# Designing a minibinder against a Bradyrhizobium MarR regulator

The target is a MarR family winged helix-turn-helix transcriptional regulator from Bradyrhizobium.

Target sequence: MDRALFGRCNCFTVRKAARALTQAYDAALAPAGIRATQFMVLAAIDEQTDLLVQELANIMMMDRTTMGKNIRPLTRDGLVSVAVCEADRRGRRLRLTKKGRAVLNEAYPLWKCAQDSLQRTHGSEFLRKLRIMLEQLS

Starting binder: QEEEREEEREEARSILEFYKRMVRYMKEFLREAEKRSDSPFDPDYQRKYFRRYLREIREKIRELEEELREQ

In silico complex, binder last:
């Protein structure tokens, strides 16, 4: 096996960085008792009134099954409520509960602290260019 | 009507418990002696941020406890 392979593989390099950042953001959000993915889910639901599960899945770049697995703990913990859409028999709409809004409101400053820390380490221009380059790969 | 009020009180207690858990976690984090060497986050910056934010959370706890006492 070529030992240089791990330094040359674009896929591995990007996945390693994503894994490291996810772990760091999960740690930053731990006081709120949610993971980085859950924070993004709550934020998406808050931004759009009565968000459809399929719309959320598209935002999160997840298939419906994976999205359902991510929603279930949020419903169980009382952060998200689900309503059946009358106009779309298969449609389920998502809303934040009062507790879910409280959790999101407290998670946001924790997320901001992580954003600020990363910016202090690398600079805003570096991070902006990184996001642009990664967007080209999506 | 009374069931609605009890549900509201139960949710408020759940939110209060959430805030209290946050305080416990942040206090434990602030007691941690070692910095993470490979983290992209500056632990000293996080500690300073948490010290300020902890004061805000304690105020929310106080306010919510007053609300529950009045009910």

Every structure and binding outcome here is a computer prediction, not a measurement.

## 1. I15A/Y53F

Where does the I15A/Y53F mutant land relative to the current lead, our starting binder?

Prediction: Far below it. In the binder's first helix, I15 rests against target K98, K99 and A102, contacts that alanine loses. In the second helix, F53 still touches target P109 and L110 but lacks the hydroxyl that hydrogen-bonds to E106. Either loss could be responsible.

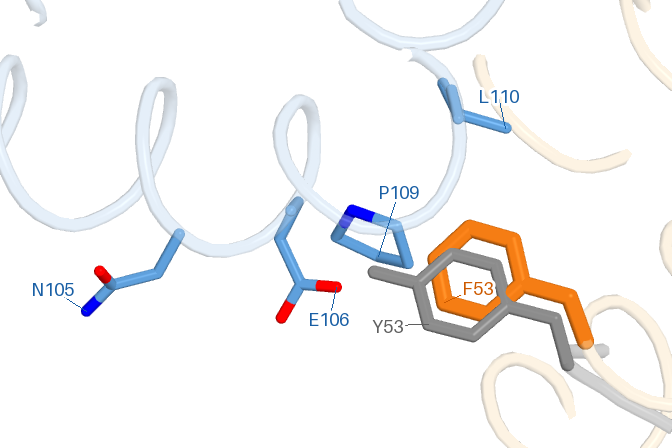
Y53F beside target N105, E106, P109 and L110, with the old side chain gray, the new one orange and target residues blue. In every panel, a dashed line is a polar contact in that particular model; the text follows the consensus of the predictions, so the two can differ.

## 2. M22I/F50I

Were the binder to carry M22I/F50I, how would it fare?

Prediction: Likely far worse than the current lead, with no reliable binding arrangement. Binder M22 originally meets target P31, A32 and E106, while F50 meets P31 and L110. Shorter, branched side chains may fit this largely nonpolar patch poorly, though the pair cannot tell us which swap matters.

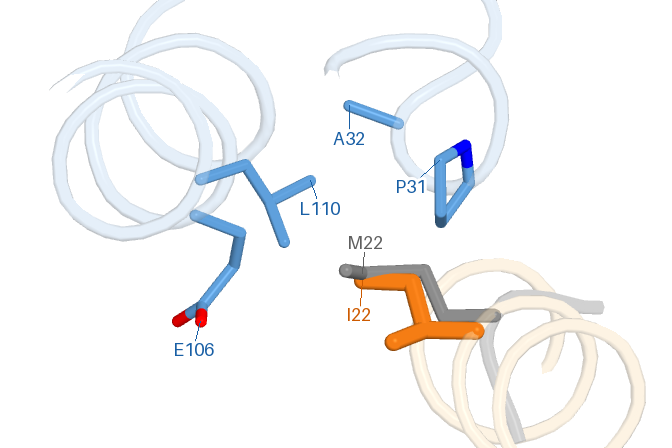
M22I near target P31, A32, E106 and L110.

## 3. F41A/Q46Y

Is F41A/Q46Y positive, negative or null for affinity?

Prediction: Negative, most likely. From the binder's loop, F41 nestles among target A24, Y25, A114, S117 and L118; alanine makes no lasting contact. Y46 sits more firmly on target C113 and S117 than glutamine does, but apparently cannot make up for the missing ring.

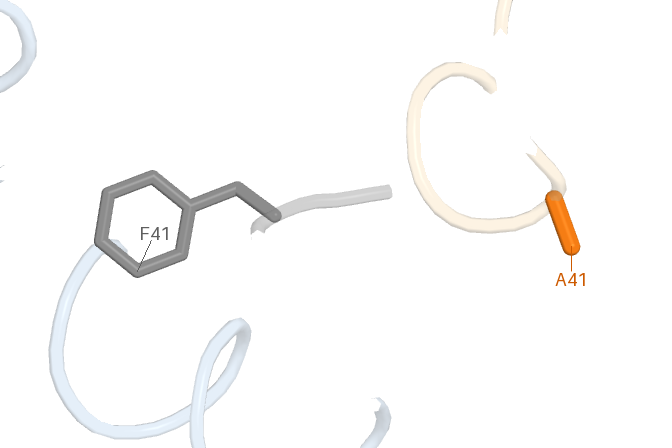
F41A, with the old binder laid onto the new pose and no target residue near enough to draw.

## 4. R36Q/F41Y

How does predicted affinity change with R36Q/F41Y?

Prediction: It falls. Binder loop position 36 stays clear of the target either way, while Y41 retains only target A24 and S117. Its added hydroxyl may be unwelcome in this mostly hydrophobic pocket.

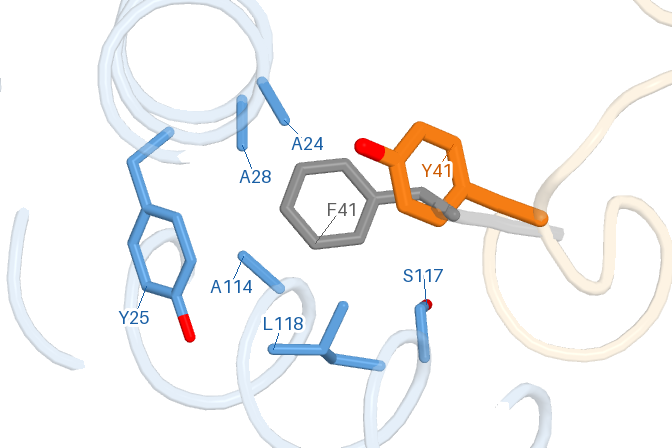
F41Y among target A24, Y25, A114, S117 and L118.

## 5. F18I/F41W

Where does F18I/F41W land relative to the current lead?

Prediction: Far below it. Binder W41 keeps the pocket contacts and adds target L21 and T121. In the first helix, I18 keeps target V103 and gains K99 but loses A32 and E106, and hydrogen bonds from binder E11 and S14 vanish. Those losses may explain the drop, although tryptophan could also be too bulky.

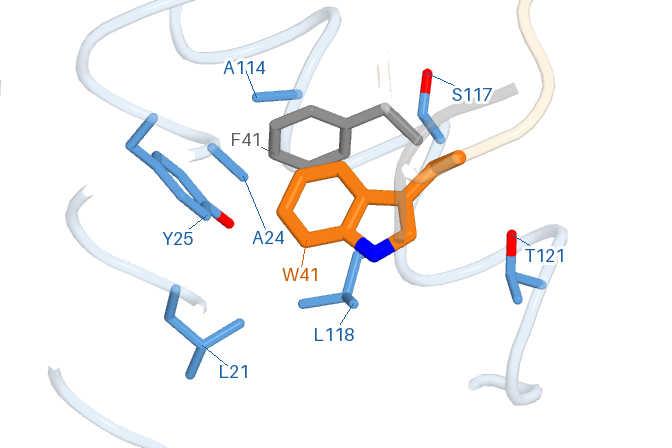
F41W among target L21, A24, Y25, L118 and T121.

## 6. E11L/Y19G

Were the binder to carry E11L/Y19G, how would it fare?

Prediction: Likely far worse, and its placement becomes uncertain. Binder E11 hydrogen-bonds to the backbone of target K98 and K99, which leucine's side chain cannot do. Glycine removes the ring that Y19 lays against target E106 and may also loosen the first helix.

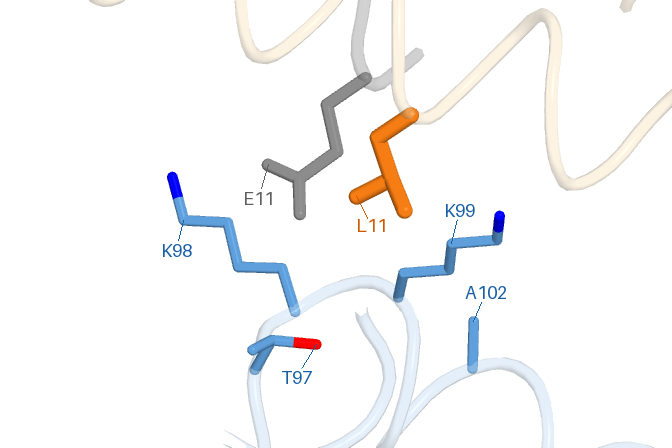
E11L beside target T97, K98, K99 and A102.

## 7. I15E/Y45W

Is I15E/Y45W positive, negative or null for affinity?

Prediction: Strongly negative, most likely, with no convincing complex. Glutamate replaces binder I15's nonpolar contact with a charge, albeit near target lysines. In the second helix, Y45 lies across target C113, D116, S117 and R120, hydrogen-bonding to D116. Tryptophan may not reproduce that fit.

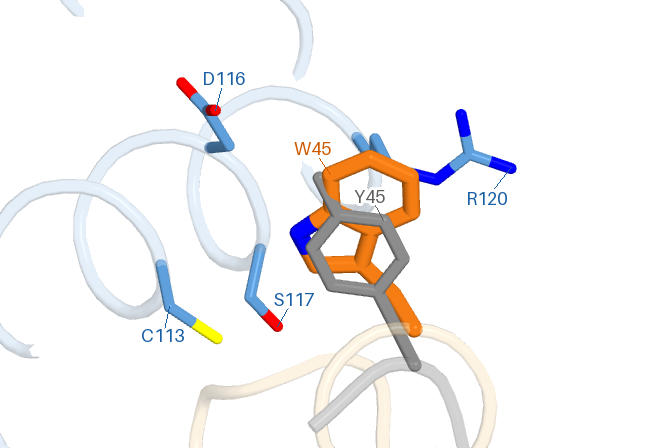
Y45W beside target C113, D116, S117 and R120.

## 8. M22H/F50I

How does predicted affinity change with M22H/F50I?

Prediction: It falls steeply, and the binder finds no dependable position. Histidine puts a polar ring where flexible M22 meets target P31 and A32. F50I is again paired with a swap at 22, so its own effect remains unknown.

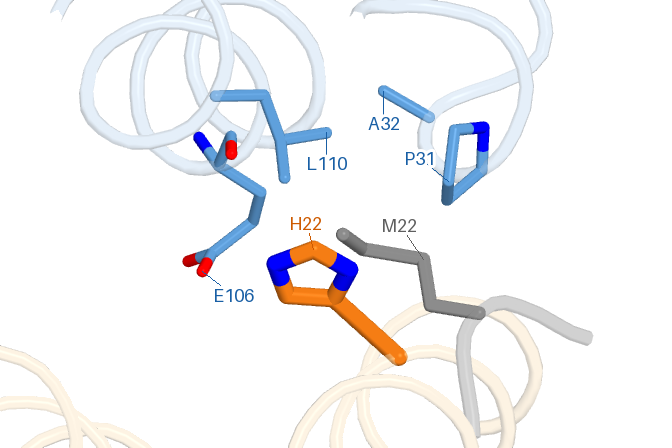
M22H near target P31, A32, E106 and L110.

## 9. S39E/Y49Q

Where does S39E/Y49Q land relative to the current lead?

Prediction: On par, so the lead stays. E39, in the binder's loop, only grazes target A27. In the second helix, Q49 keeps target C113 but gives up tyrosine's packing and backbone hydrogen bond with P109. Binder Y53 shifts its hydrogen bonding from E106 to that backbone, perhaps compensating.

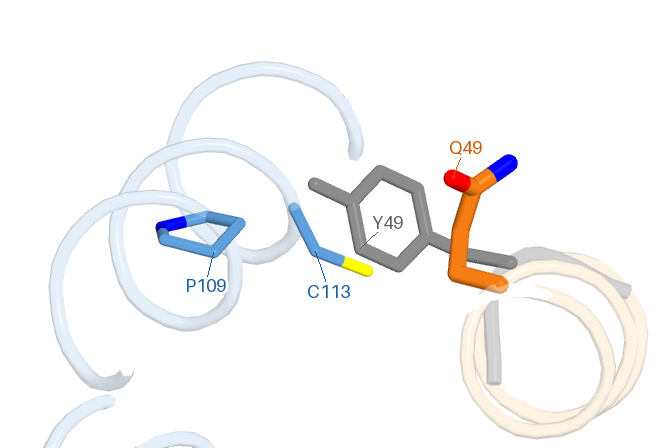
Y49Q beside target P109 and C113.

## 10. Y19E/Y45L

Were the binder to carry Y19E/Y45L, how would it fare?

Prediction: Likely far worse, without a trustworthy docking arrangement. Binder E19 would put a negative charge beside target E106, inviting repulsion. L45 offers neither tyrosine's flat face nor its hydroxyl for target D116. Both could contribute.

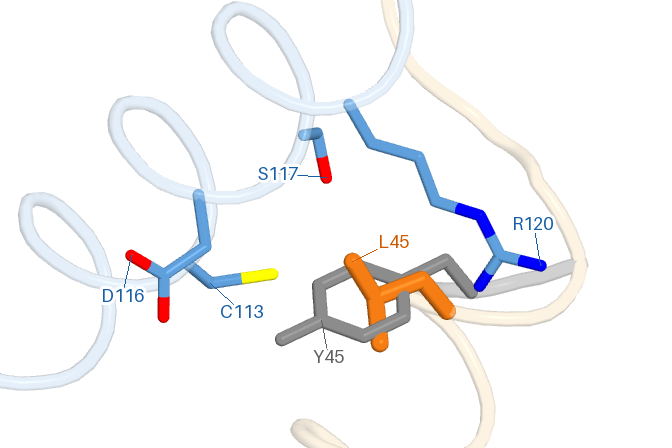
Y45L beside target C113, D116, S117 and R120.

## 11. F41Y/Y45E

Is F41Y/Y45E positive, negative or null for affinity?

Prediction: Strongly negative, most likely. Binder Y41 merely brushes target A114 and S117, and E45 holds none of tyrosine's contacts. Glutamate might seem a partner for target R120, but neighboring D116 could repel it.

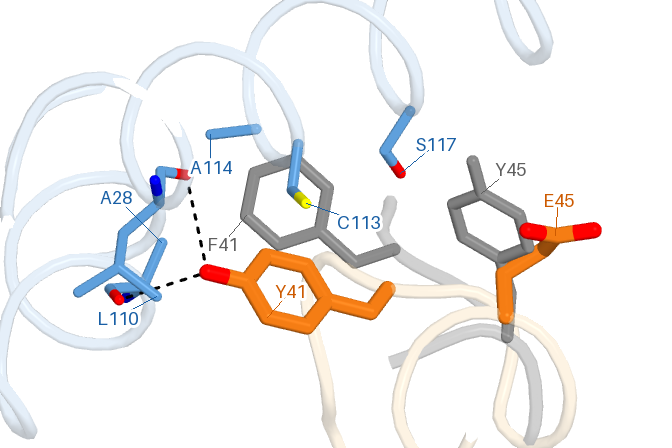
F41Y/Y45E near target A28, L110, C113, A114 and S117, with the old binder laid onto the new pose.

## 12. M22L/Y53H

How does predicted affinity change with M22L/Y53H?

Prediction: It falls sharply. Binder L22 keeps target P31 and E106 but loses A32. H53 scarcely reaches E106, giving up tyrosine's hydrogen bonds and its contacts with P109 and L110. Binder Y49 also loses its hydrogen bond. The larger disruption lies around 53, though leucine may share responsibility.

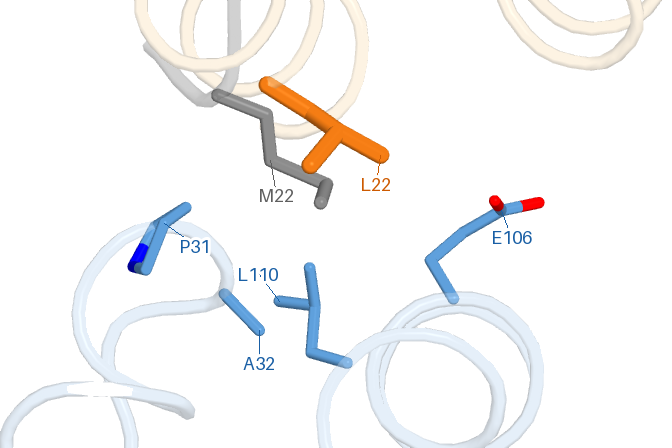
M22L near target P31, A32, E106 and L110.

## 13. F41Y/I57A

Where does F41Y/I57A land relative to the current lead?

Prediction: Far below it, with no well-defined complex. The hydroxyl at binder position 41 again faces a hydrophobic pocket, while alanine shortens the second-helix side chain that leans on target E106. Since R36Q/F41Y still docks, trimming I57 may add to the damage.

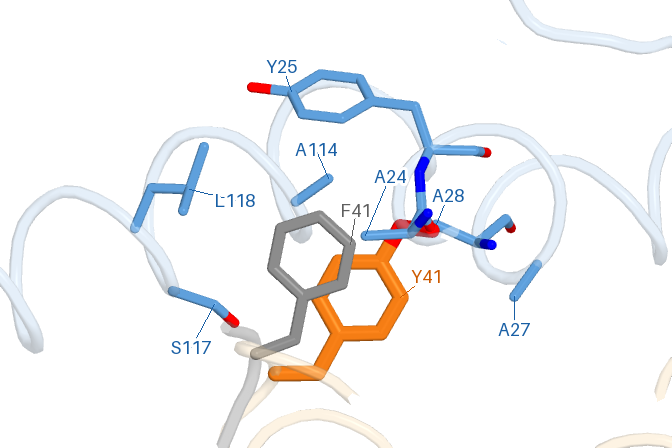
F41Y near target A24, Y25, A114, S117 and L118.

## 14. Y25R/F50I

Were the binder to carry Y25R/F50I, how would it fare?

Prediction: Likely better, and this mutant becomes the current lead. In the binder's first helix, R25 keeps target P31 and trades A30 for G33. I50 leaves P31 and only skims L110. Elsewhere, binder Y19 gains a hydrogen bond to target E106 and D42 a backbone one to S117, while some first-helix contacts lapse.

The contacts do not clearly explain the gain, and neither swap can claim it alone. F50I is evidently tolerable here, which casts suspicion on its earlier partners at position 22.

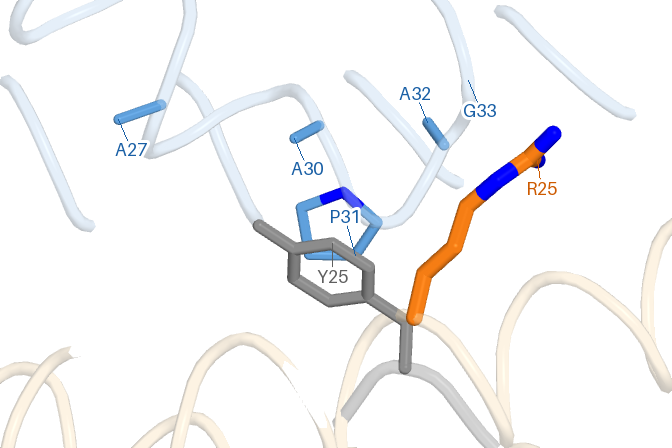
Y25R beside target A30, P31, A32 and G33.

## 15. S39N/P40N

Is S39N/P40N, added to the current lead, positive, negative or null for affinity?

Prediction: Positive, most likely, and both loop swaps are carried forward. Binder N40 trades proline's contact with target A24 for L21 and L118, keeps the backbone hydrogen bond to T121 and adds a hydrogen bond to H122. N39 lightly touches T121 and H122, and binder M22 now reaches L110. A more flexible loop with a polar amide may fit better, though the swaps are not tested separately.

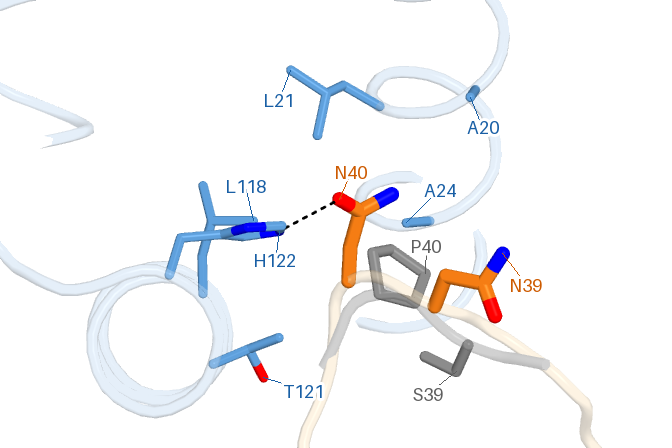
S39N/P40N near target L21, A24, L118, T121 and H122.

## 16. M22N/Y45F

How does the current lead's predicted affinity change with M22N/Y45F?

Prediction: It falls steeply, leaving the binding arrangement in doubt. Short, polar asparagine replaces binder M22 against target E106 and L110. F45 keeps the ring but cannot hydrogen-bond to target D116. Either change could undermine the fit.

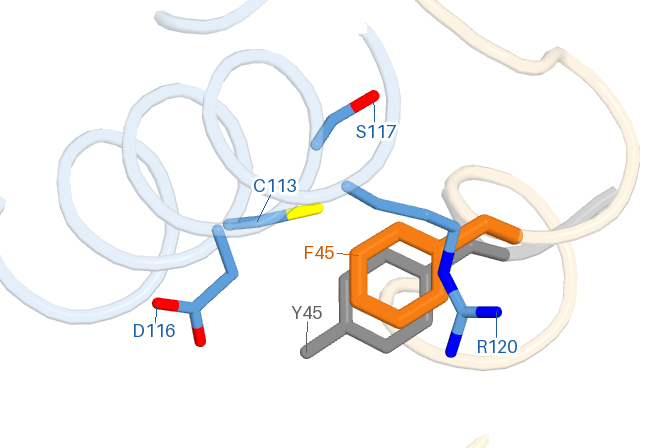
Y45F beside target C113, D116, S117 and R120.

## 17. F18R/M22N

Where does F18R/M22N land relative to the current lead?

Prediction: Far below it. Binder R18 forms a salt bridge with target E106, and N22 hydrogen-bonds to the same residue. However, their predecessors' packing against A32, V103 and L110 disappears, as do the hydrogen bonds from binder S14 and Y19. New polar contacts seem a poor exchange for that nonpolar surface.

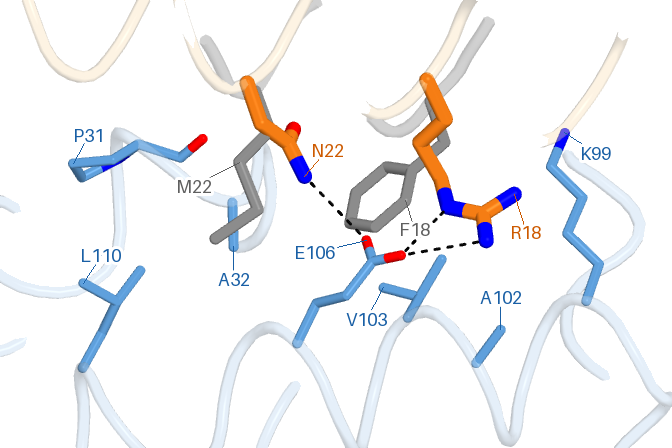
F18R/M22N near target A32, V103, E106 and L110.

## What this target wants

The best design by prediction is mutant 15, carrying Y25R/S39N/P40N/F50I.

Final binder: QEEEREEEREEARSILEFYKRMVRRMKEFLREAEKRSDNNFDPDYQRKYIRRYLREIREKIRELEEELREQ

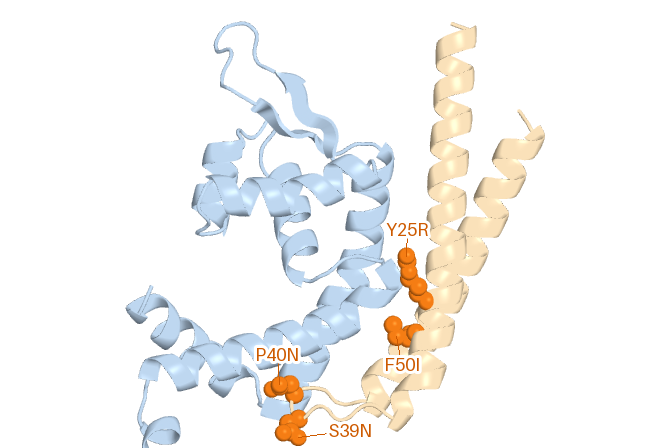
The final complex, with the target pale blue, the binder pale orange and side chains that differ from the start as orange spheres.

Because the swaps come in pairs, these preferences are inferences. On the binder's first helix, the predictions favor nonpolar I15, F18 and M22 against the target surface around A102, V103 and L110, with Y19 beside E106. Every mutant replacing M22 fares far worse, even with leucine or isoleucine.

In the loop, they favor phenylalanine at 41 for the pocket lined by target A24, Y25, A114 and L118, and asparagines at 39 and 40 near T121 and H122. On the second helix, they favor tyrosines at 45 and 53, combining ring packing with hydrogen bonds to target D116 and E106. Binder D42 and K60 supply salt bridges to target R120 and E106, though neither is varied.

Binder position 49 appears more forgiving, and arginine at 25 works alongside isoleucine at 50. The predictions discourage resizing F41 or giving it a hydroxyl, stripping the hydroxyls from Y45 or Y53, shrinking I15 or I57, and trading the first helix's nonpolar packing for charged or polar side chains.